Edits to a minibinder against a Paenibacillus amidohydrolase family protein

The target was an amidohydrolase family protein from Paenibacillus, possibly a single domain of it.

Target sequence: MADHWLSVSPKFKGSIQINHSDPAEAVKEIDRMGPHPGMVQVVMGSGARMPYGNRFYHPIYEAAERNGLPVAIHPGTEGKGISGAPTPAGYPTRYMEWHNILPANFMTHINSLVCEGVFEKYPKLKFVAIEGGIAWLPHLMWRMDKKL

Starting binder sequence: MSEDFNLRKMKTAEEWEKFADFVFEEFPNLKSIVIDGESGELTISDEKKILLANIRTGRITEIKEN

Co-folded model of the target and the binder:
Amino acid sequence: MADHWLSVSPKFKGSIQINHSDPAEAVKEIDRMGPHPGMVQVVMGSGARMPYGNRFYHPIYEAAERNGLPVAIHPGTEGKGISGAPTPAGYPTRYMEWHNILPANFMTHINSLVCEGVFEKYPKLKFVAIEGGIAWLPHLMWRMDKKL
Amino acid sequence: MSEDFNLRKMKTAEEWEKFADFVFEEFPNLKSIVIDGESGELTISDEKKILLANIRTGRITEIKEN
């Protein structure tokens, strides 16, 4: 169905939605859908049990790299209780509480990817931070310079 | 040339405030940041504009139409 539609509509662009809590199934989905010319990225949620540099997630990055696809972190795509906590400190009770702290999720994951050497291990991999703002990035980079 | 920010050299509250104002003025609808681990290239974009920077040097290298 989705595969057929993509093959007959070359202007269609799609994302491979994966569950980062199940890397084995995510790898299968990336390899299945990645060859389709309309696929532009792999998407996973911003809430996670562990920071994304954890070796548990590395099979996802390997599959994305061999398929030439960036990995995008998109807030709000998590299933409740499936993907892990939606913030680094757990489960907020209010929408604005979650929304306002999204930069902390991006800082957590990017810091983890750098510190675990993911970009060295998978040199062709690109990461995309969707709808998280930018002001957090110079702060993180400044802190990393003190230790790198 | 009036906006010569370096992403790795902002140390004071005044520097951060100027950067925040720049971002709000230039990218009111910021959508994504892309990090290329091999080249160190940062691509920052919304529907109208792209900003290119280098994560290793912190320099903003280009701002262009999307």

All structures and binding outcomes described here were computed, not measured.

The starting design served as the first template and received Val23Leu in its first helix and Glu38Asp in a loop. Its position on the target was uncertain, so none of its residues had known contacts. The edits appeared to have no effect on predicted binding. Both preserved side-chain character, the placement stayed uncertain, and the template was kept.

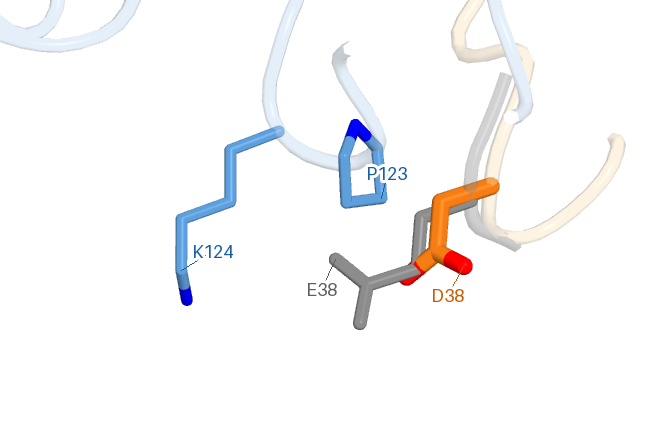
Glu38Asp near target Pro123 and Lys124, with the old side chain in gray, the new one in orange and target residues in blue. Only one of the repeated predictions is pictured each time, with dashes for its possible hydrogen bonds; the text goes by what most predictions agree on, which may be fewer bonds.

The next variant combined Lys11Arg in a loop with Ile33Val in the first strand. The predicted interaction with the target was preserved, and the template stayed. Contacts could nevertheless be assigned: Arg11 lay against target Trp142, while Val33 touched target Ile134 and formed a backbone hydrogen bond with target Ala129. Valine, like isoleucine, branches close to the backbone and suits a strand.

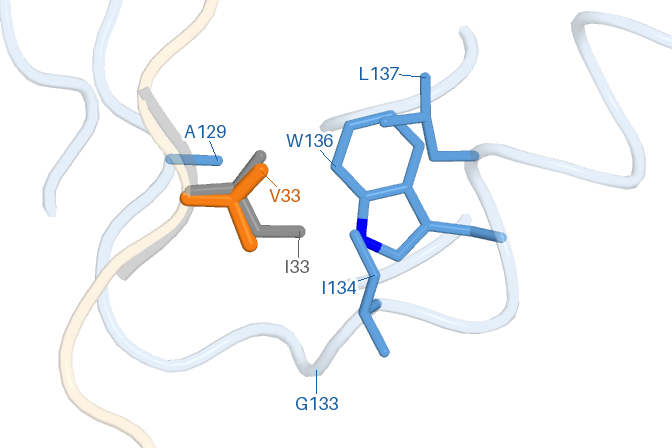
Ile33Val with target Ala129, Ile134, Trp136 and Leu137.

When it came to Ile33Met and Asp36Leu, both in the first strand, predicted binding got worse. No reliable placement emerged. Methionine is more flexible than isoleucine, and leucine removed a charge, but the effects could not be separated.

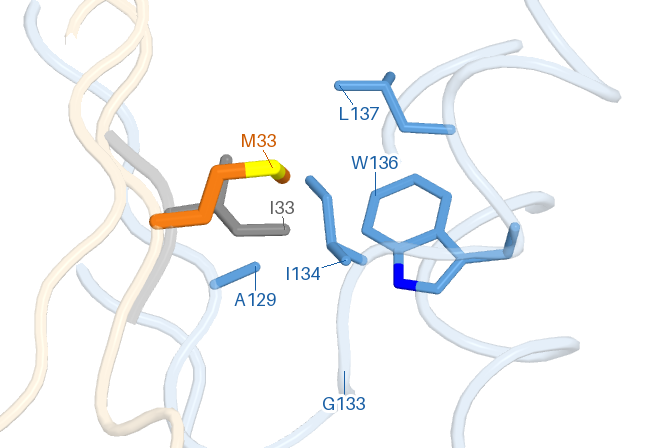
Ile33Met with target Ala129, Ile134, Trp136 and Leu137.

Val34Pro and Asp36Thr, in the same strand, appeared to impair predicted binding. The model again gave no dependable contacts. Proline lacks a backbone amide hydrogen and may have distorted the strand, although Asp36 had now been replaced in two weaker variants.

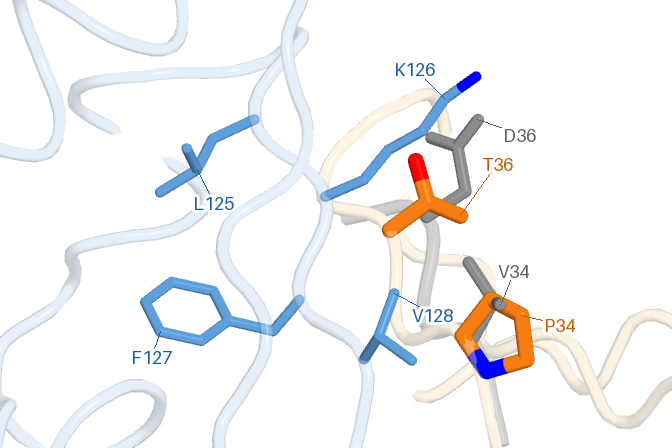
Val34Pro and Asp36Thr beside target Leu125 to Val128.

Another variant carried Glu15Asp in the first helix and Glu47Gly in a loop. The modelled interaction was essentially preserved, and the template was unchanged. Shortening one acidic side chain and removing another left the binder's position unresolved.

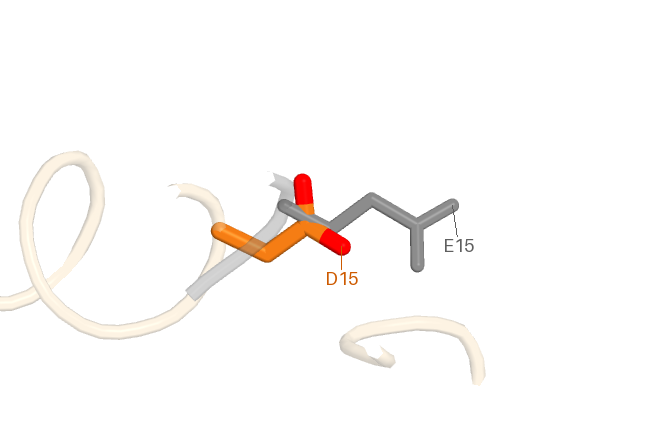
Glu15Asp, with no target residue close enough to be drawn.

With Leu30Arg, in the loop before the first strand, and Ile35Ala, within that strand, predicted binding got worse. The placement remained uncertain. Each edit removed a sizeable hydrophobic side chain, which could have cost packing within the binder or against the target.

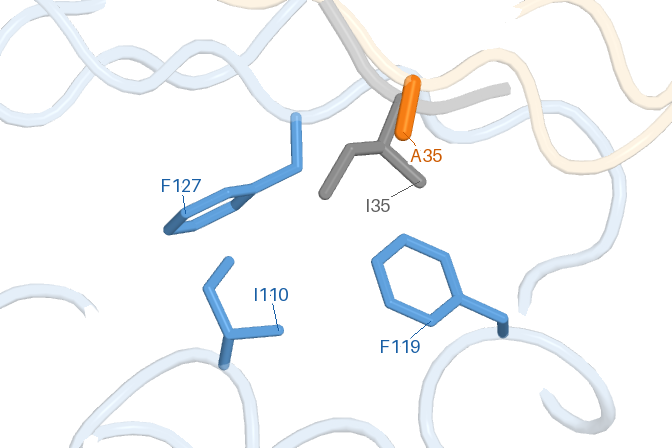
Ile35Ala with target Ile110, Phe119 and Phe127.

The first-strand edits Ile33Leu and Ile35Glu appeared to impair binding in the model. No contacts could be trusted. Leucine favors strands less than isoleucine does, and glutamate put a charge at a hydrophobic position, so either may have contributed.

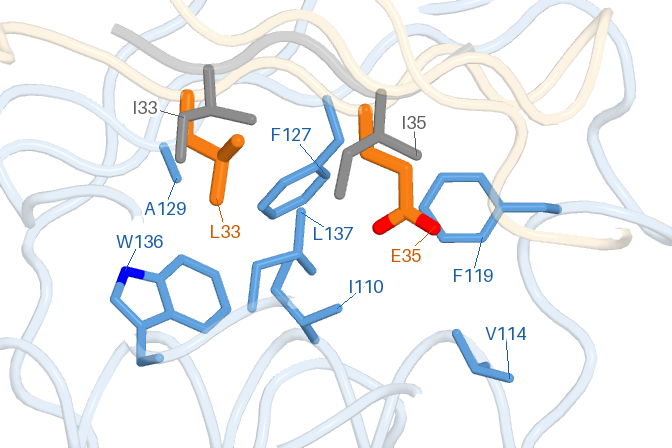
Ile33Leu and Ile35Glu with target Ile110, Phe119, Phe127, Ala129 and Leu137.

In the variant with Lys11Asn and Val34Ile, the predicted interaction was preserved, and the template was retained. Asn11 had no persistent target partner, whereas Ile34 rested on target Lys126 and Val128. Isoleucine kept the branched, hydrophobic character of valine, which probably suited both the strand and these neighbors.

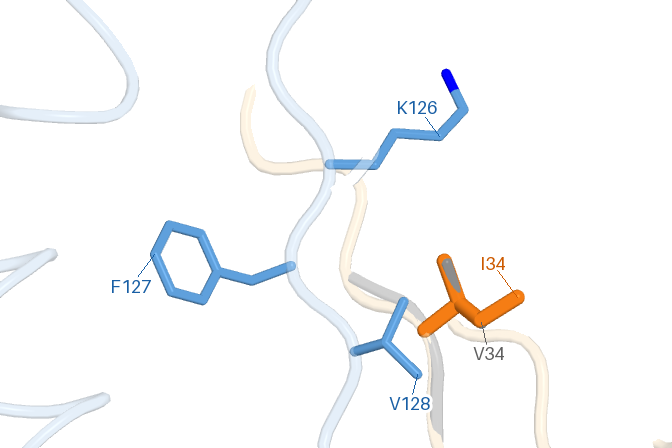
Val34Ile with target Lys126, Phe127 and Val128.

When Asp4Glu, near the amino terminus, was paired with Thr43Ile, in the second strand, predicted binding got better. This variant became the template. It had a defined position on the target, yet neither new residue made a lasting contact there. The benefit may have been indirect, perhaps through a steadier binder fold, and could not be assigned to either edit.

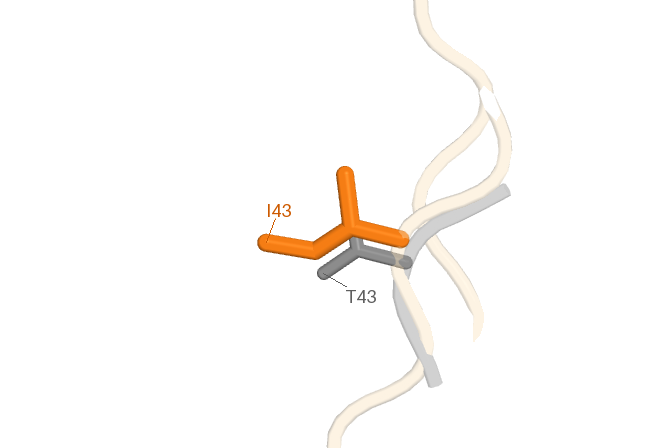
Thr43Ile, with no target residue close enough to be drawn.

Ser2Ala and Leu52Ile altered a residue near the amino terminus and one in the third strand, neither of which steadily touched the target. They appeared to have no effect on predicted binding and were not kept. The new residues also made no steady contact. Elsewhere, binder Lys11 reached target Trp142, binder Ile35 reached target Phe119, and binder Glu38 traded packing on target Pro123 for a backbone hydrogen bond. Binder Ile55 lost target Met141, and these shifts brought no net advantage.

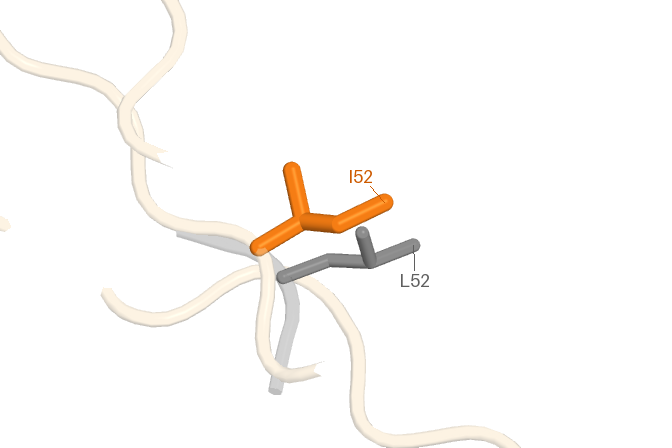
Leu52Ile, with no target residue close enough to be drawn.

Met1Gly and Ser2Ala trimmed the first two side chains, which had no regular target partners. The computed interaction was preserved, and the template stood. Their replacements likewise stayed out of contact, suggesting that the tip of the chain contributed little.

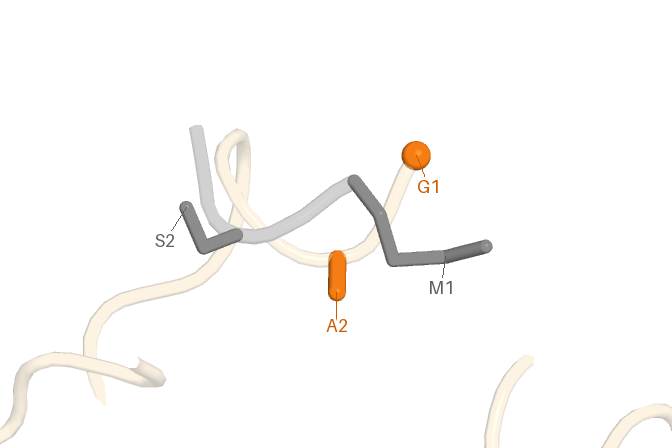
Met1Gly and Ser2Ala, with no target residue close enough to be drawn.

Phe19Tyr and Ile35Arg were then tested. In the first helix, Phe19 had rested on target Pro138, while Ile35 had touched target Ile110 and shared a backbone hydrogen bond with target Phe127. Predicted binding got far worse, and the binder no longer had a reliable position. A hydroxyl and a positive charge were probably both poorly suited to these nonpolar surroundings. Alanine, glutamate and arginine at position 35 had all accompanied losses, though always alongside another edit.

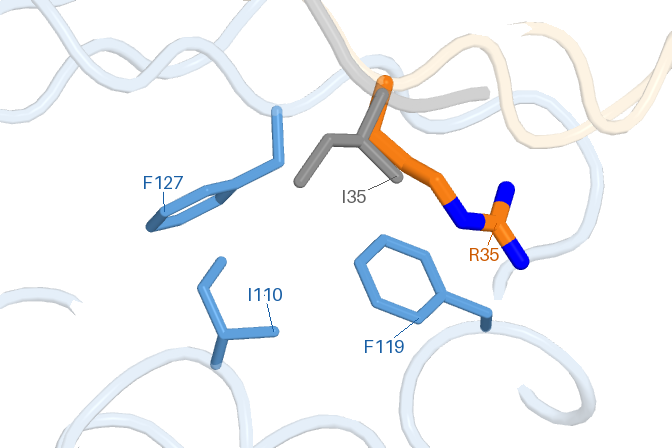
Ile35Arg with target Ile110, Phe119 and Phe127.

Lys31Arg and Ser32Gly changed the start of the first strand. Lys31 had formed a salt bridge and a backbone hydrogen bond with target Glu131, and Ser32 had only grazed target Val128 and Ala129. The edits appeared to impair predicted binding, and the placement became uncertain. Arginine retained the charge, so glycine loosening the strand was a plausible but untested explanation.

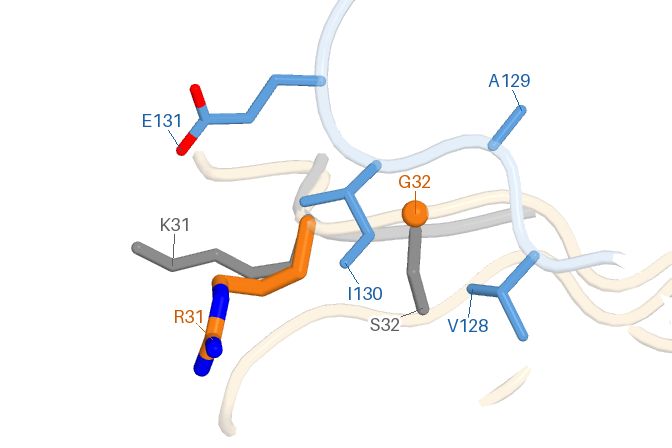
Lys31Arg and Ser32Gly beside target Val128 to Glu131.

The following variant carried Trp16Phe and Leu30Ala. Trp16, in the first helix, had brushed target Ala135, and Leu30 had lain against target Gly133. The predicted interaction was greatly weakened, and no dependable binding position remained. Both edits reduced hydrophobic bulk, possibly leaving gaps in the binder's core or at the interface.

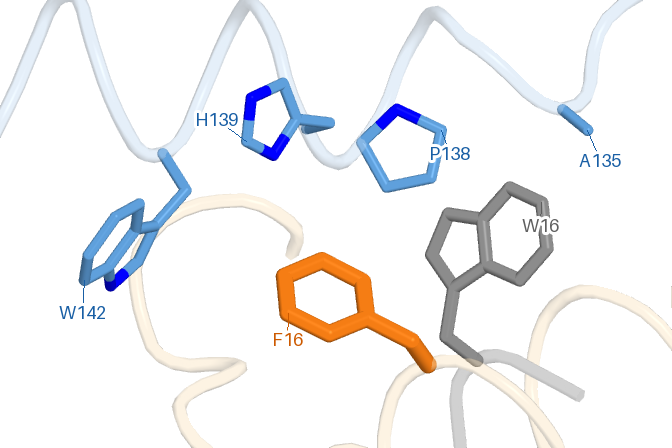
Trp16Phe with target Ala135, Pro138, His139 and Trp142.

Arg8Lys and Phe19Ala replaced a loop residue that had touched target Met141 and formed a salt bridge with target Asp145, and the ring that had covered target Pro138. Here, predicted binding got worse, and the binder's location became unclear. Lysine kept the charge with less reach, while alanine removed the ring entirely. Either could have loosened the hold on this target helix.

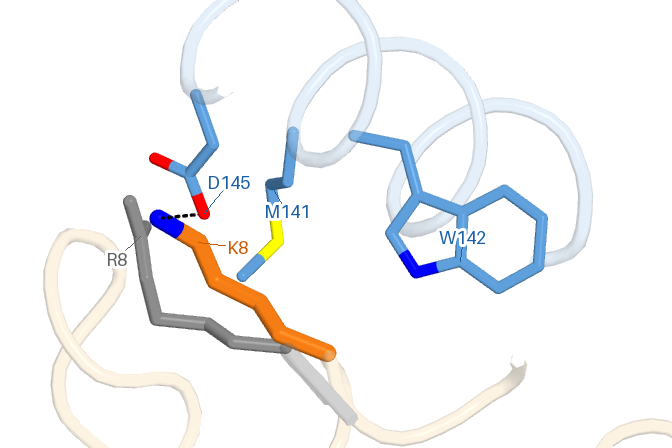
Arg8Lys with target Met141, Trp142 and Asp145.

Phe27Ile and Asn29His altered the loop between the first helix and the first strand, where neither original residue had a steady target contact. They appeared to improve predicted binding greatly, and the variant became the template. The new residues made no steady contact either. Instead, binder Lys11, Phe19 and Ala20 gained packing against target Trp142, Ile134 and Ala135, respectively, while binder Arg8 lost target Met141 and binder Leu30 lost target Gly133. The altered loop may have seated the helix better, but neither edit was tested alone.

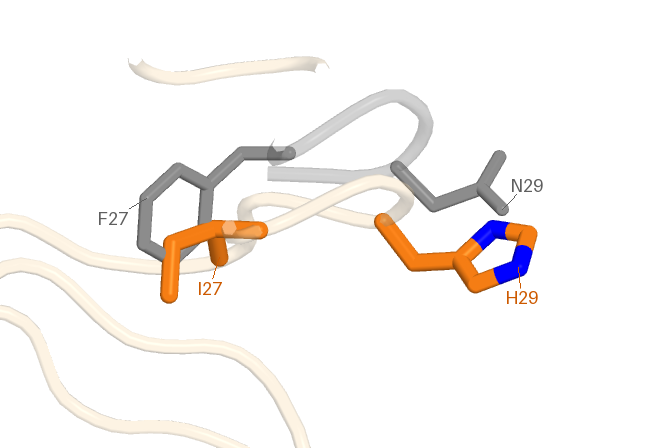
Phe27Ile and Asn29His, with no target residue close enough to be drawn.

Phe19Trp and Leu42Tyr enlarged two interface residues. Phe19 had packed against target Ile134 and Pro138, and Leu42, in the second strand, against target Leu137. The modelled interaction was greatly weakened. Both replacements kept those partners, and Tyr42 added target Met141. Binder Leu7, Arg8 and Ile33 picked up packing contacts, but binder Met10, Lys11 and Ile55 lost theirs with target Pro138, Trp142 and Met141, respectively. The larger rings may have crowded a closely fitted surface. Together with the tyrosine and alanine variants, this suggested a narrow tolerance at position 19.

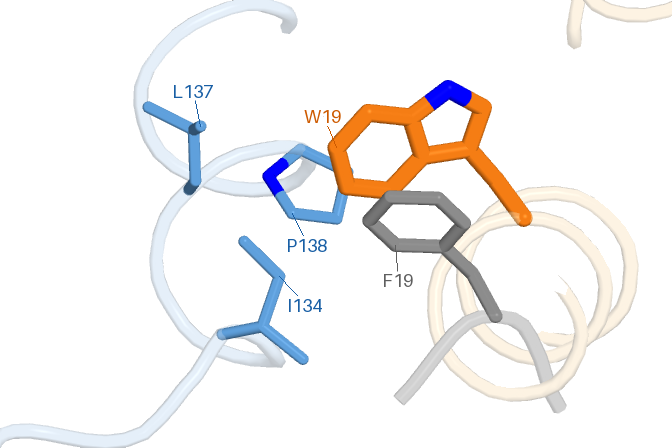
Phe19Trp with target Ile134, Leu137 and Pro138.

Lys11Tyr and Phe24Tyr replaced a loop residue lying against target Trp142 and a helix residue lying against target Ile134. With these edits, predicted binding got worse. Tyr11 only skimmed target Trp142, whereas Tyr24 kept its partner. Since asparagine at position 11 had been tolerated in an earlier template without a steady contact, reduced packing alone was an incomplete explanation. A poor fit of the rigid ring, or the hydroxyl added at position 24, may have mattered.

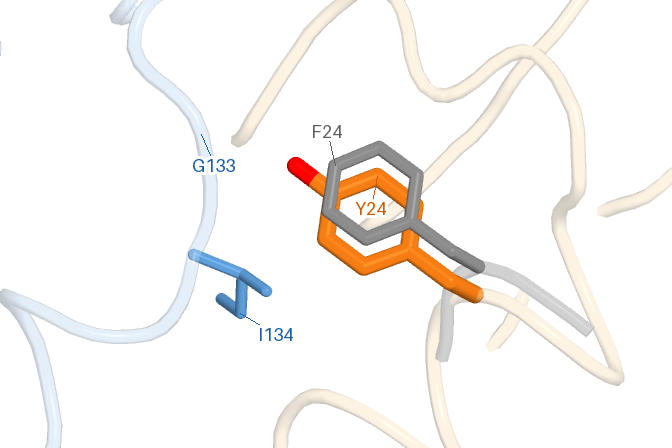
Phe24Tyr with target Gly133 and Ile134.

The best design overall carried Asp4Glu, Phe27Ile, Asn29His and Thr43Ile. It was predicted to bind far better than the starting design, with a confidently modelled interface, although none of these residues steadily touched the target.

Final binder sequence: MSEEFNLRKMKTAEEWEKFADFVFEEIPHLKSIVIDGESGELIISDEKKILLANIRTGRITEIKEN

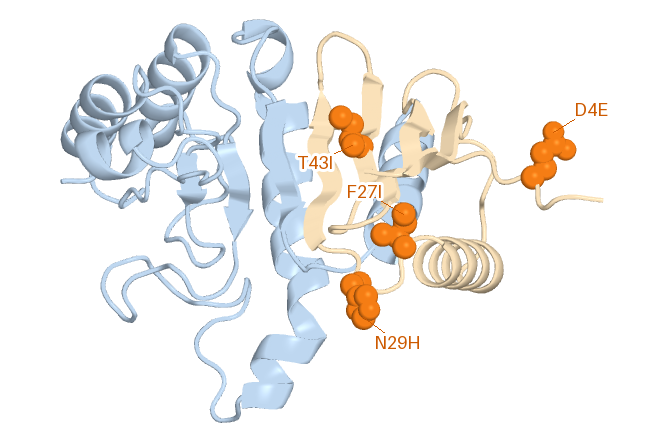
The final complex, with the target in pale blue, the binder in pale orange and side chains that differ from the start as orange spheres.

The predictions favored a binder that paired a strand with the target's exposed strand and covered the adjacent hydrophobic surface. Binder Lys31, Ile33 and Ile35 made backbone hydrogen bonds with target Glu131, Ala129 and Phe127, respectively. Branched hydrophobic residues suited positions 33 to 35, with valine or isoleucine tolerated at 33 and 34, and Ile35 packing against target Ile110 and Phe119. Binder Asp36 and Glu38 extended the contact to target Lys126 and Pro123.

Target Ile134 was surrounded by nonpolar side chains from binder Phe19, Val23, Phe24, Leu30, Ile33 and Ile44. Along the following target helix, binder Ala20 met Ala135, binder Leu42 met Leu137, and binder Leu7 and Ile55 met Met141. Binder Met10, Trp16 and Phe19 covered target Pro138, with Trp16 also reaching target His139 and Trp142. Long, positively charged residues suited the edge, where binder Lys11 lay on target Trp142 and binder Arg8 paired with target Asp145.

Because edits came in pairs, the preferences at individual positions remained inferences. The predictions argued against proline or glycine in the pairing strand, small or charged residues at 30 and 35, replacing Phe19 or Asp36, shrinking Trp16, and tyrosine at 11, 24 or 42. They favored keeping the hydrophobic contact residues at their existing size and varying the loop and strand positions that support them.